An arginine stood at the start of a helix in the target, the ferric uptake regulator of Veillonellaceae, a Fur family transcriptional regulator. It offered a binder a positive charge, a long side chain to lie against and a backbone open to hydrogen bonding. The starting design was a helical minibinder of 90 residues that met this site with its first, fourth and fifth helices.

Target sequence: MACSLEDHREYLHQHGIKSTRPRNLVWEILLTHDGILSAEEIYQTAVQQGETVNFSTIYRVLELFVEKGLVEKSFFPGTQKNVFSVCHVGHTHHLICLRCHKTVDISPCPLSDLEKQIAAKTDFQIVGHHLEIYGYCPECRKIMK

Starting binder: GYLARFLYEEAAEYYAKEAIKLPAKEQKAFLKRVYKFLMSSPFYKSYLSDKEIKNIIEDVYMEIEDHAKSEKDRKLYDDLYEYVQEIMNQ

Computed backbone of the complex, before any changes:
Amino acid sequence: MACSLEDHREYLHQHGIKSTRPRNLVWEILLTHDGILSAEEIYQTAVQQGETVNFSTIYRVLELFVEKGLVEKSFFPGTQKNVFSVCHVGHTHHLICLRCHKTVDISPCPLSDLEKQIAAKTDFQIVGHHLEIYGYCPECRKIMK
Amino acid sequence: GYLARFLYEEAAEYYAKEAIKLPAKEQKAFLKRVYKFLMSSPFYKSYLSDKEIKNIIEDVYMEIEDHAKSEKDRKLYDDLYEYVQEIMNQ
Repeated sequence: MACSLEDHREYLHQHGIKSTRPRNLVWEILLTHDGILSAEEIYQTAVQQGETVNFSTIYRVLELFVEKGLVEKSFFPGTQKNVFSVCHVGHTHHLICLRCHKTVDISPCPLSDLEKQIAAKTDFQIVGHHLEIYGYCPECRKIMK
Repeated sequence: GYLARFLYEEAAEYYAKEAIKLPAKEQKAFLKRVYKFLMSSPFYKSYLSDKEIKNIIEDVYMEIEDHAKSEKDRKLYDDLYEYVQEIMNQ
């Protein structure tokens, strides 16, 4: 708990962000919720954790993180919401429906054992990968029959 | 409960609006007065914890930083941040 707060403080400072309670809170929520979150979901998580914080504050923190390159902002047209995720350095696992464009993160990493085998054979230090798998989600498969 | 959350939100927004109207060199003194006022107010103390009052001060600081437009005042904003961290660590 205390150690991870100091780690977040140092990481944010390295990106030119002064540490505050709301900034540390949003960063931790993004890191612990492996995936893509809306500002509303982050807010509800903060409230569920017993934190008193304004929604507008959370959104401004997210915009700061996007500006500083820590967070990626995307728009999901189906829900009419902006969503946010931590910027990953070369580590992406997506399952994508070609009809409705639903995106599902693949967890845990499906390439872990493969990367170990490749590293052993090539003596490469592997630092990441990008995996996108395309198909049709169950809902779209039903419609396409 | 509901009233405590309302008072938190209203205080944070009100003092942020007042703080950003001030010159940078006056903002630290303003936050000191707000902190002292909230911590000594029987009304606010009956609804807000010390932690929540300190959080209001930090929220006001974040609004000041968000509206900061001059690199000339960077040392003043750094000094203000250090003051706010002293409060948060009490």

Every structure and every change in binding described here was computed, and none was measured. Each candidate was made from the template, meaning the best design up to that point, and compared with it.

## Candidate 1: E9Q and N55D

E9Q neutralized a glutamate on the binder's first helix that lay against target N54. N55D charged an asparagine on the fourth helix that touched and hydrogen-bonded to target R21. Predicted affinity was essentially unchanged, and the starting design remained the template.

Q9 still touched N54, and D55 formed a salt bridge with R21. However, binder K51 now sat near that like-charged arginine, and binder R5 lost its hydrogen bond to target Y43, which may have offset the bridge.

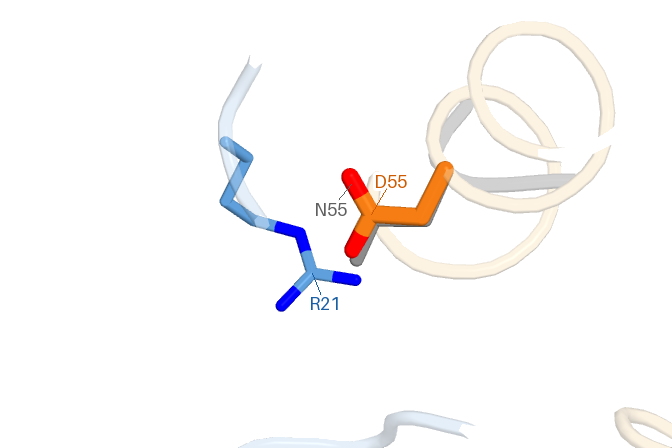
N55D beside target R21, with the old side chain in gray, the new one in orange and the target in blue. These views use one predicted model apiece and draw its polar contacts as dashes; the text counts only contacts that most of the models share.

## Candidate 2: Y8F and E58D

Y8F removed the hydroxyl from a tyrosine resting on target T52. E58D shortened a fourth-helix glutamate that lay against target T20 and R21 and hydrogen-bonded to the R21 backbone. Predicted affinity decreased, and neither substitution was kept.

The complex could not be modelled reliably. Aspartate may have fallen short of the backbone, but the two effects could not be separated.

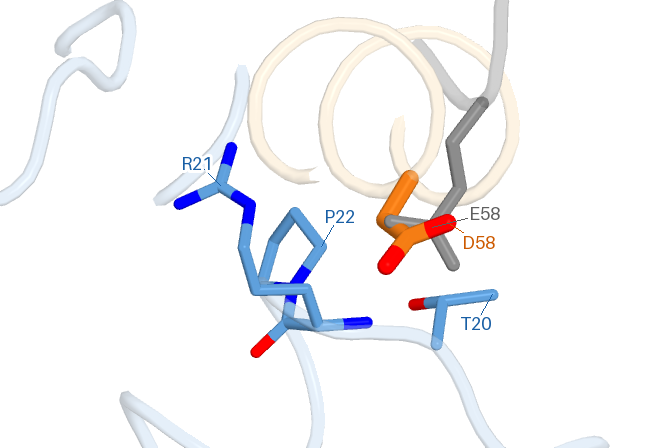
E58D overlaid on the template's pose, near target T20, R21 and P22.

## Candidate 3: M62A

On the fourth helix, M62A cut a methionine that covered target T20 and P22 down to a methyl group. This candidate was a poorer predicted binder, so M62 stayed.

Its placement on the target was uncertain. Alanine was probably too small to cover the nonpolar surface of the threonine and proline.

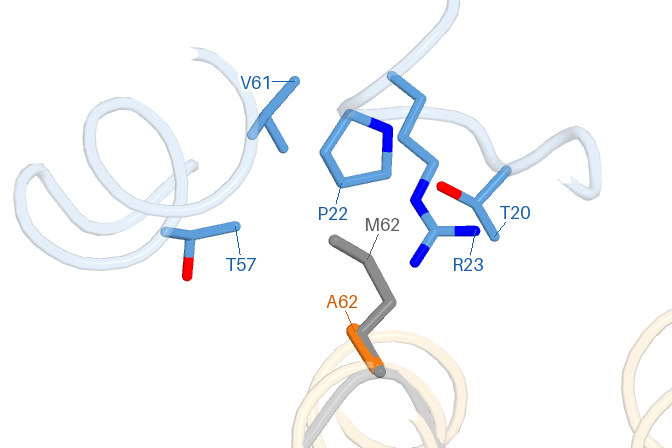
M62A superimposed on the template's pose, with target T20, P22, R23, T57 and V61.

## Candidate 4: E58N

E58N put a shorter, neutral amide in place of the glutamate that reached target T20 and the R21 backbone. The result was a predicted loss, and the template stood.

No dependable binding geometry emerged. Backbone NH groups at the start of a helix often attract a carboxylate, so losing both reach and charge plausibly mattered.

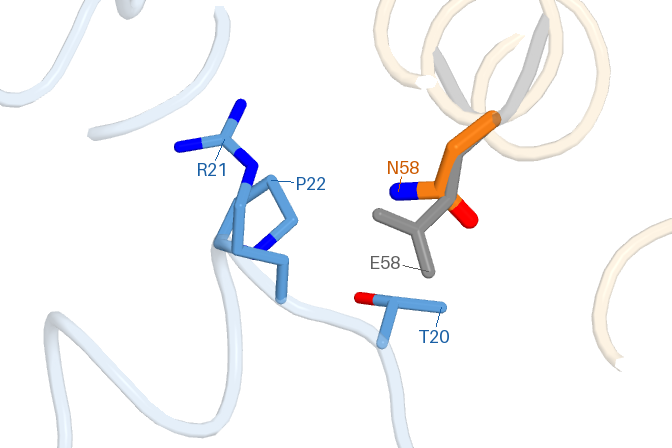
E58N overlaid on the template's pose, beside target T20, R21 and P22.

## Candidate 5: R5E

R5E reversed the charge of a first-helix arginine that hydrogen-bonded to target Y43 and the backbone of V53. Predicted affinity held about level, and R5 was retained.

E5 found no lasting partner on the target, suggesting that the arginine's bonds gave little net benefit in this template.

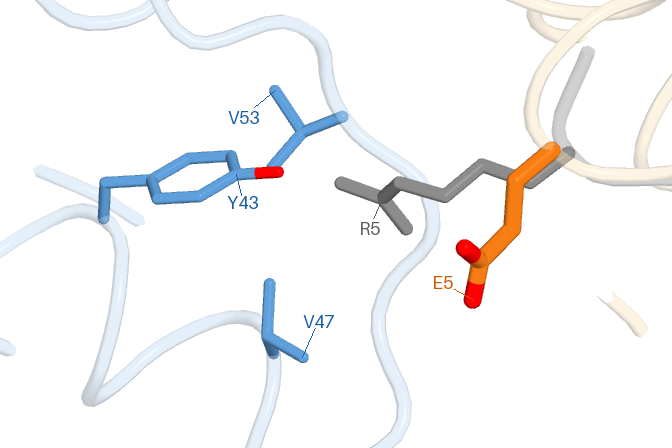
R5E with target Y43, V47 and V53.

## Candidate 6: D59E

D59E added one methylene group to a fourth-helix aspartate that only grazed target P22. Predicted affinity increased greatly, and this candidate became the template.

E59 formed a salt bridge with target R21, lay against V53 and T57, and hydrogen-bonded to T57 and the N54 backbone. Nearby, binder Y8 gained contact with target V53 and a hydrogen bond to the T52 backbone, while binder E9 bonded to target Y43. The extra length apparently delivered the same charge to partners that aspartate could not reach.

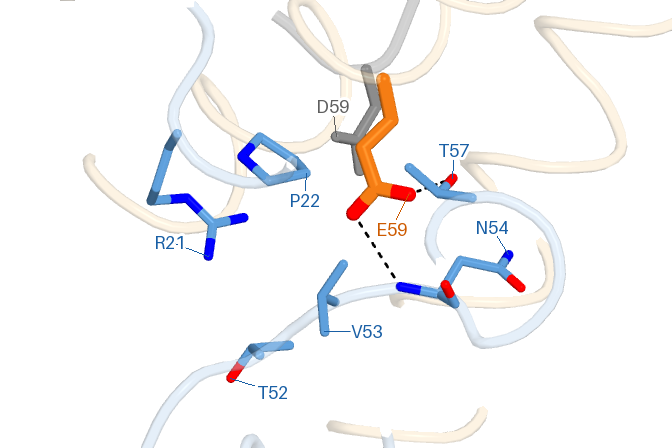
D59E among target R21, P22, T52, V53, N54 and T57.

## Candidate 7: E9D

E9D shortened the glutamate that now bonded to target Y43 and rested on N54. It brought a predicted gain and was carried forward.

D9 exchanged those contacts for a hydrogen bond to N54, and binder Y81 settled against target S19 as it had at the start. The shorter acid may have met N54 at a better distance, with less flexibility to give up on binding.

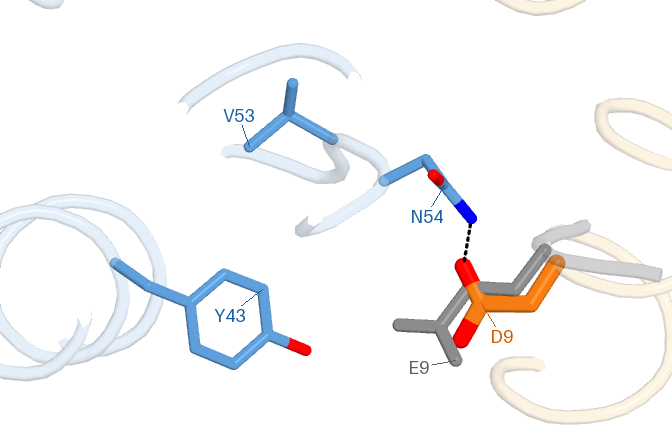
E9D near target Y43, V53 and N54.

## Candidate 8: A4M and A12I

A4M and A12I enlarged two first-helix alanines, neither in regular contact with the target. Predicted affinity was higher, and both entered the template.

M4 just brushed target T52 and I12 brushed N54, while binder E13 lost a hydrogen bond to N54. These light contacts did not explain the gain, and neither substitution could be credited alone.

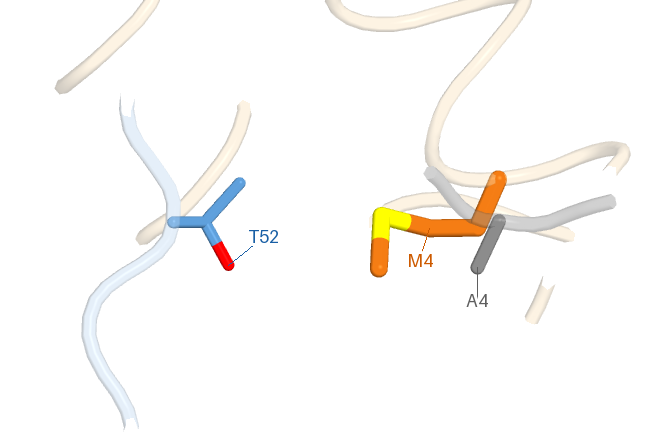
A4M beside target T52.

## Candidate 9: Q27N

Q27N shortened a glutamine on the second helix, away from the interface. There was no appreciable predicted gain or loss, and Q27 stayed.

N27 was likewise out of contact, which probably explained why this conservative change mattered so little.

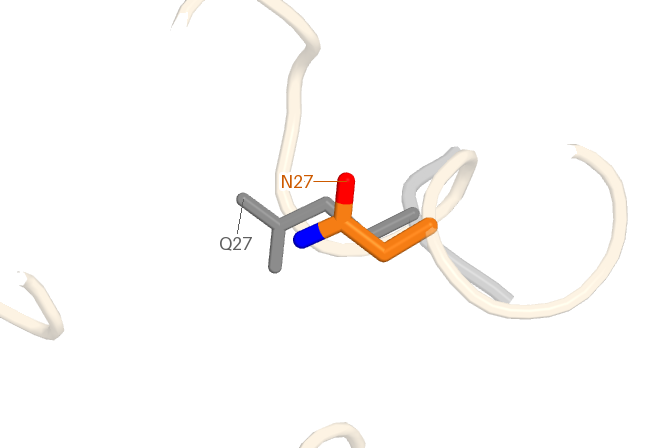
Q27N, with no target residue near enough to be drawn.

## Candidate 10: E59I

E59I placed a branched hydrocarbon where glutamate bonded to target R21, T57 and the N54 backbone and touched P22 and V53. A large predicted loss followed, and E59 was kept.

I59 still touched P22 and T57 but could form none of the polar bonds. Binder D9 also lost its bond to target N54, and M62 its contact with T57, although binder E52 gained contact with target T52. Nonpolar bulk seemed a poor substitute for the carboxylate.

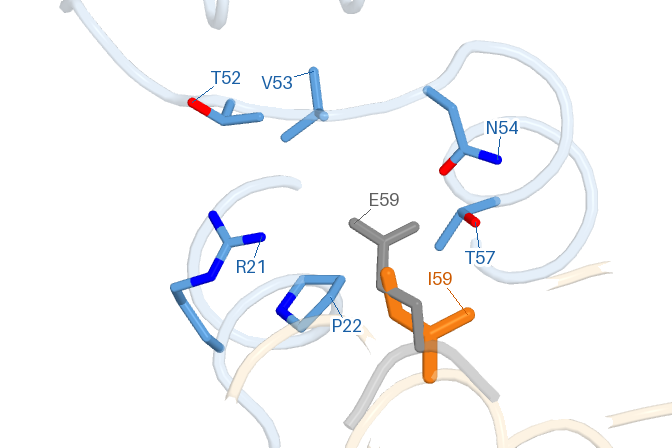
E59I among target R21, P22, T52, V53, N54 and T57.

## Candidate 11: E58Y and M62D

E58Y put an aromatic ring where glutamate met target T20 and the R21 backbone. M62D put a short acid where methionine now spanned target T20, P22, R23 and T57. The candidate was a far poorer predicted binder and was set aside.

With no trustworthy model of the complex, the cause remained uncertain. Losing the backbone bond and bringing charge onto a partly nonpolar patch could each have contributed.

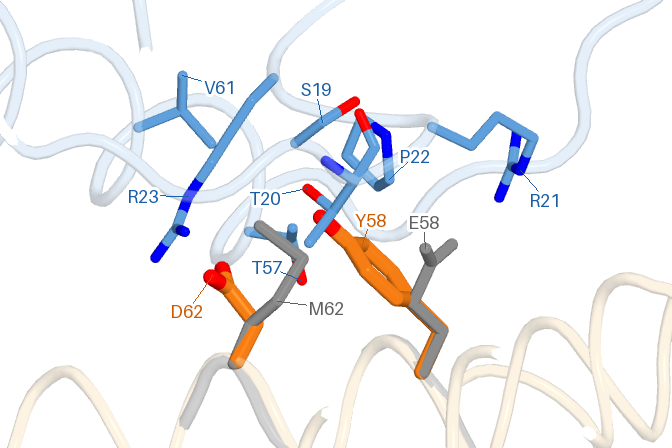
E58Y and M62D laid over the template's pose, with target S19, T20, R21, P22, R23, T57 and V61.

## Candidate 12: E59S

E59S left a small hydroxyl side chain in place of the glutamate linking target R21, N54 and T57. Predicted affinity was much lower, so the template was unchanged.

S59 made only glancing contact with T57. Together with aspartate and isoleucine, serine suggested that this position needed length and a carboxylate at once.

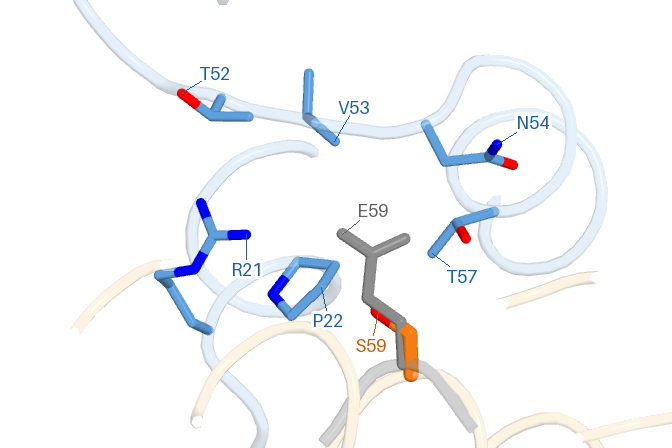
E59S with target R21, P22, T52, V53, N54 and T57.

## Candidate 13: D9T and E63D

D9T replaced the aspartate bonded to target N54, and E63D shortened a fourth-helix glutamate that lay along target R60 in a salt bridge. Predicted affinity decreased, and both were dropped.

T9 kept the hydrogen bond and pressed against N54, which binder Y8 now touched too. D63 kept the bridge but no longer lay along R60. The contacts gave no clear cause, though threonine's lack of charge or its poor fit in helices may have played a part.

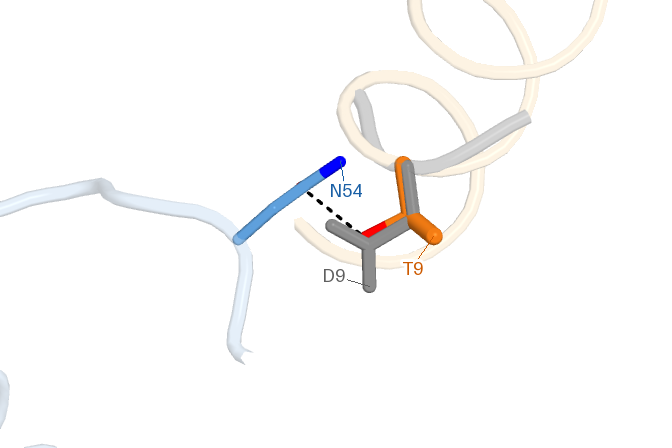
D9T beside target N54.

## Candidate 14: E58Q

E58Q removed the charge but preserved the length of the side chain touching target T20 and bonding to the R21 backbone. Predicted affinity was lower, and E58 remained.

Q58 made the same contacts, so the charge itself probably mattered. A neutral amide would be less attracted to the positive end of the target helix, a reading that also fitted E58N.

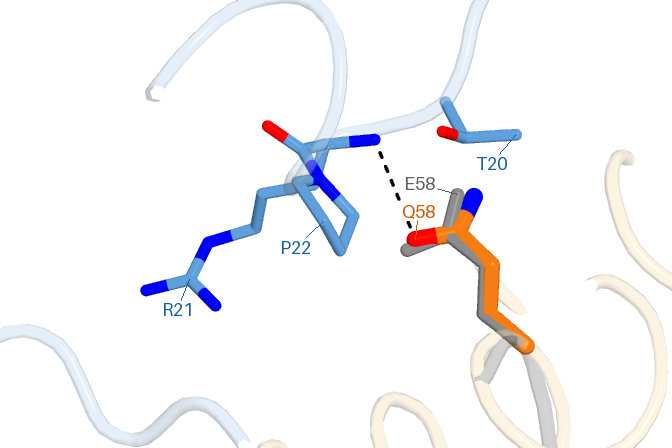
E58Q near target T20, R21 and P22.

## Candidate 15: E63T

E63T exchanged the glutamate paired with target R60 for a small, neutral residue. The candidate was a comparable predicted binder and was not adopted.

T63 hydrogen-bonded to R60 instead. The salt bridge apparently offered little more, as is common when water competes for charged groups.

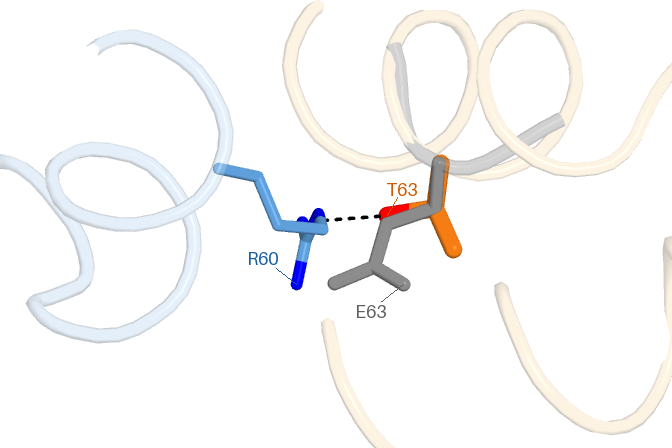
E63T beside target R60.

## Candidate 16: Y61W

Y61W enlarged a fourth-helix ring that, in this template, only skimmed target K18 and T20. Predicted affinity scarcely moved, and Y61 stayed.

W61 lay more fully against both residues, so added contact here did not seem enough to bring a predicted gain.

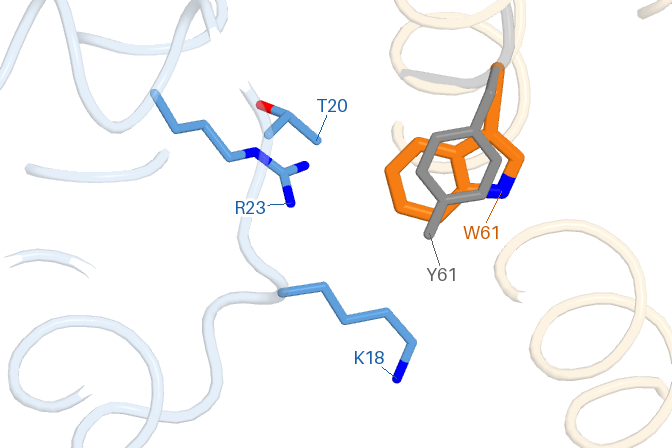
Y61W with target K18, T20 and R23.

## Candidate 17: M62L and E63I

M62L replaced the methionine spanning target T20, P22, R23 and T57, while E63I removed the acid paired with target R60. Predicted affinity was about the same, and the template was retained.

L62 covered only T20 and P22, and I63 leaned on R60. Binder R5 gained contact with target V47, and E59 with N54. Leucine may have preserved the nonpolar cover that alanine and aspartate could not supply.

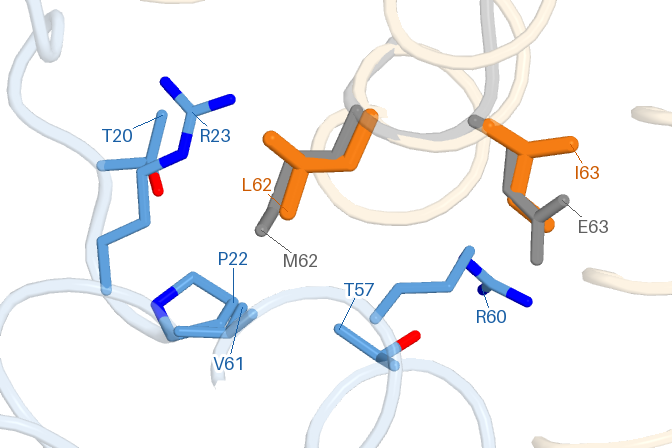
M62L and E63I among target T20, P22, R23, T57, R60 and V61.

## Candidate 18: R5L and Y8Q

R5L removed the arginine bonded to target Y43 and the V53 backbone. Y8Q removed a tyrosine that rested on target T52 and V53 and hydrogen-bonded to R21 and the T52 backbone. Predicted affinity decreased sharply, and neither was kept.

L5 merely brushed target N54, and Q8 held no persistent contact. Binder N55 no longer lay against R21, and E59 lost V53 and the N54 backbone, although Y61 gained contact with target T20 and binder D66 bridged to R23. Since R5E had been tolerated, losing the ring was the likelier cause, but that comparison involved a different substitution in an earlier template.

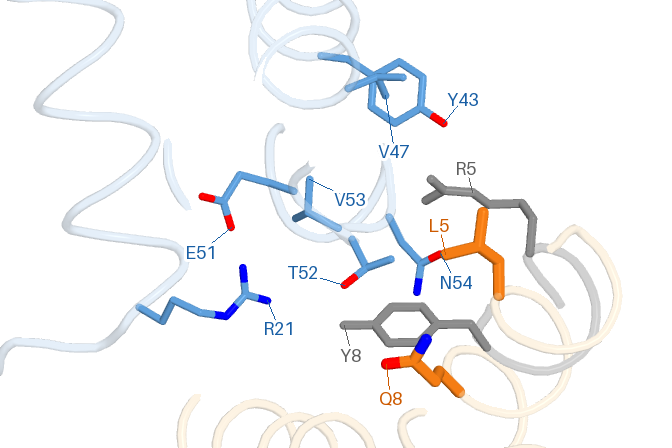
R5L and Y8Q with target R21, Y43, V47, E51, T52, V53 and N54.

## The final template

The best design was candidate 8, carrying A4M, E9D, A12I and D59E. Its predicted affinity was far higher than that of the start, and its interface was modelled with confidence.

Final binder: GYLMRFLYDEAIEYYAKEAIKLPAKEQKAFLKRVYKFLMSSPFYKSYLSDKEIKNIIEEVYMEIEDHAKSEKDRKLYDDLYEYVQEIMNQ

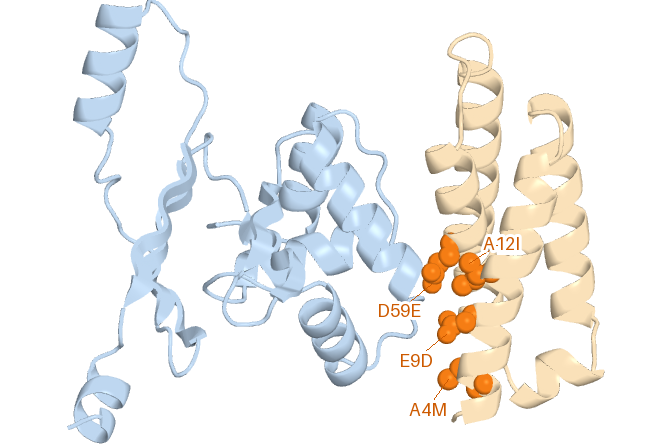
The final complex, with the target in pale blue, the binder in pale orange and the side chains from A4M, E9D, A12I and D59E as orange spheres.

## What the predictions favored

Above all, the predictions favored two neighboring glutamates on the binder's fourth helix. E59 joined the side chain of target R21 to T57 and the N54 backbone, while E58 met the backbone of R21. Beside them, position 62 suited a sizeable nonpolar side chain over target T20 and P22. On the first helix, aspartate was preferred to glutamate at position 9, facing target N54. Y8 probably supported the contact with the target's T52 and V53, and M4 and I12 were favored as a pair.

Binder positions 61 and 63 were more forgiving, and neither a larger ring at the first nor a salt bridge at the second gave a clear predicted advantage. The changes to avoid, by these predictions, were shortening or neutralizing E58 or E59, reducing M62 to a small residue, and giving up R5 and Y8 together.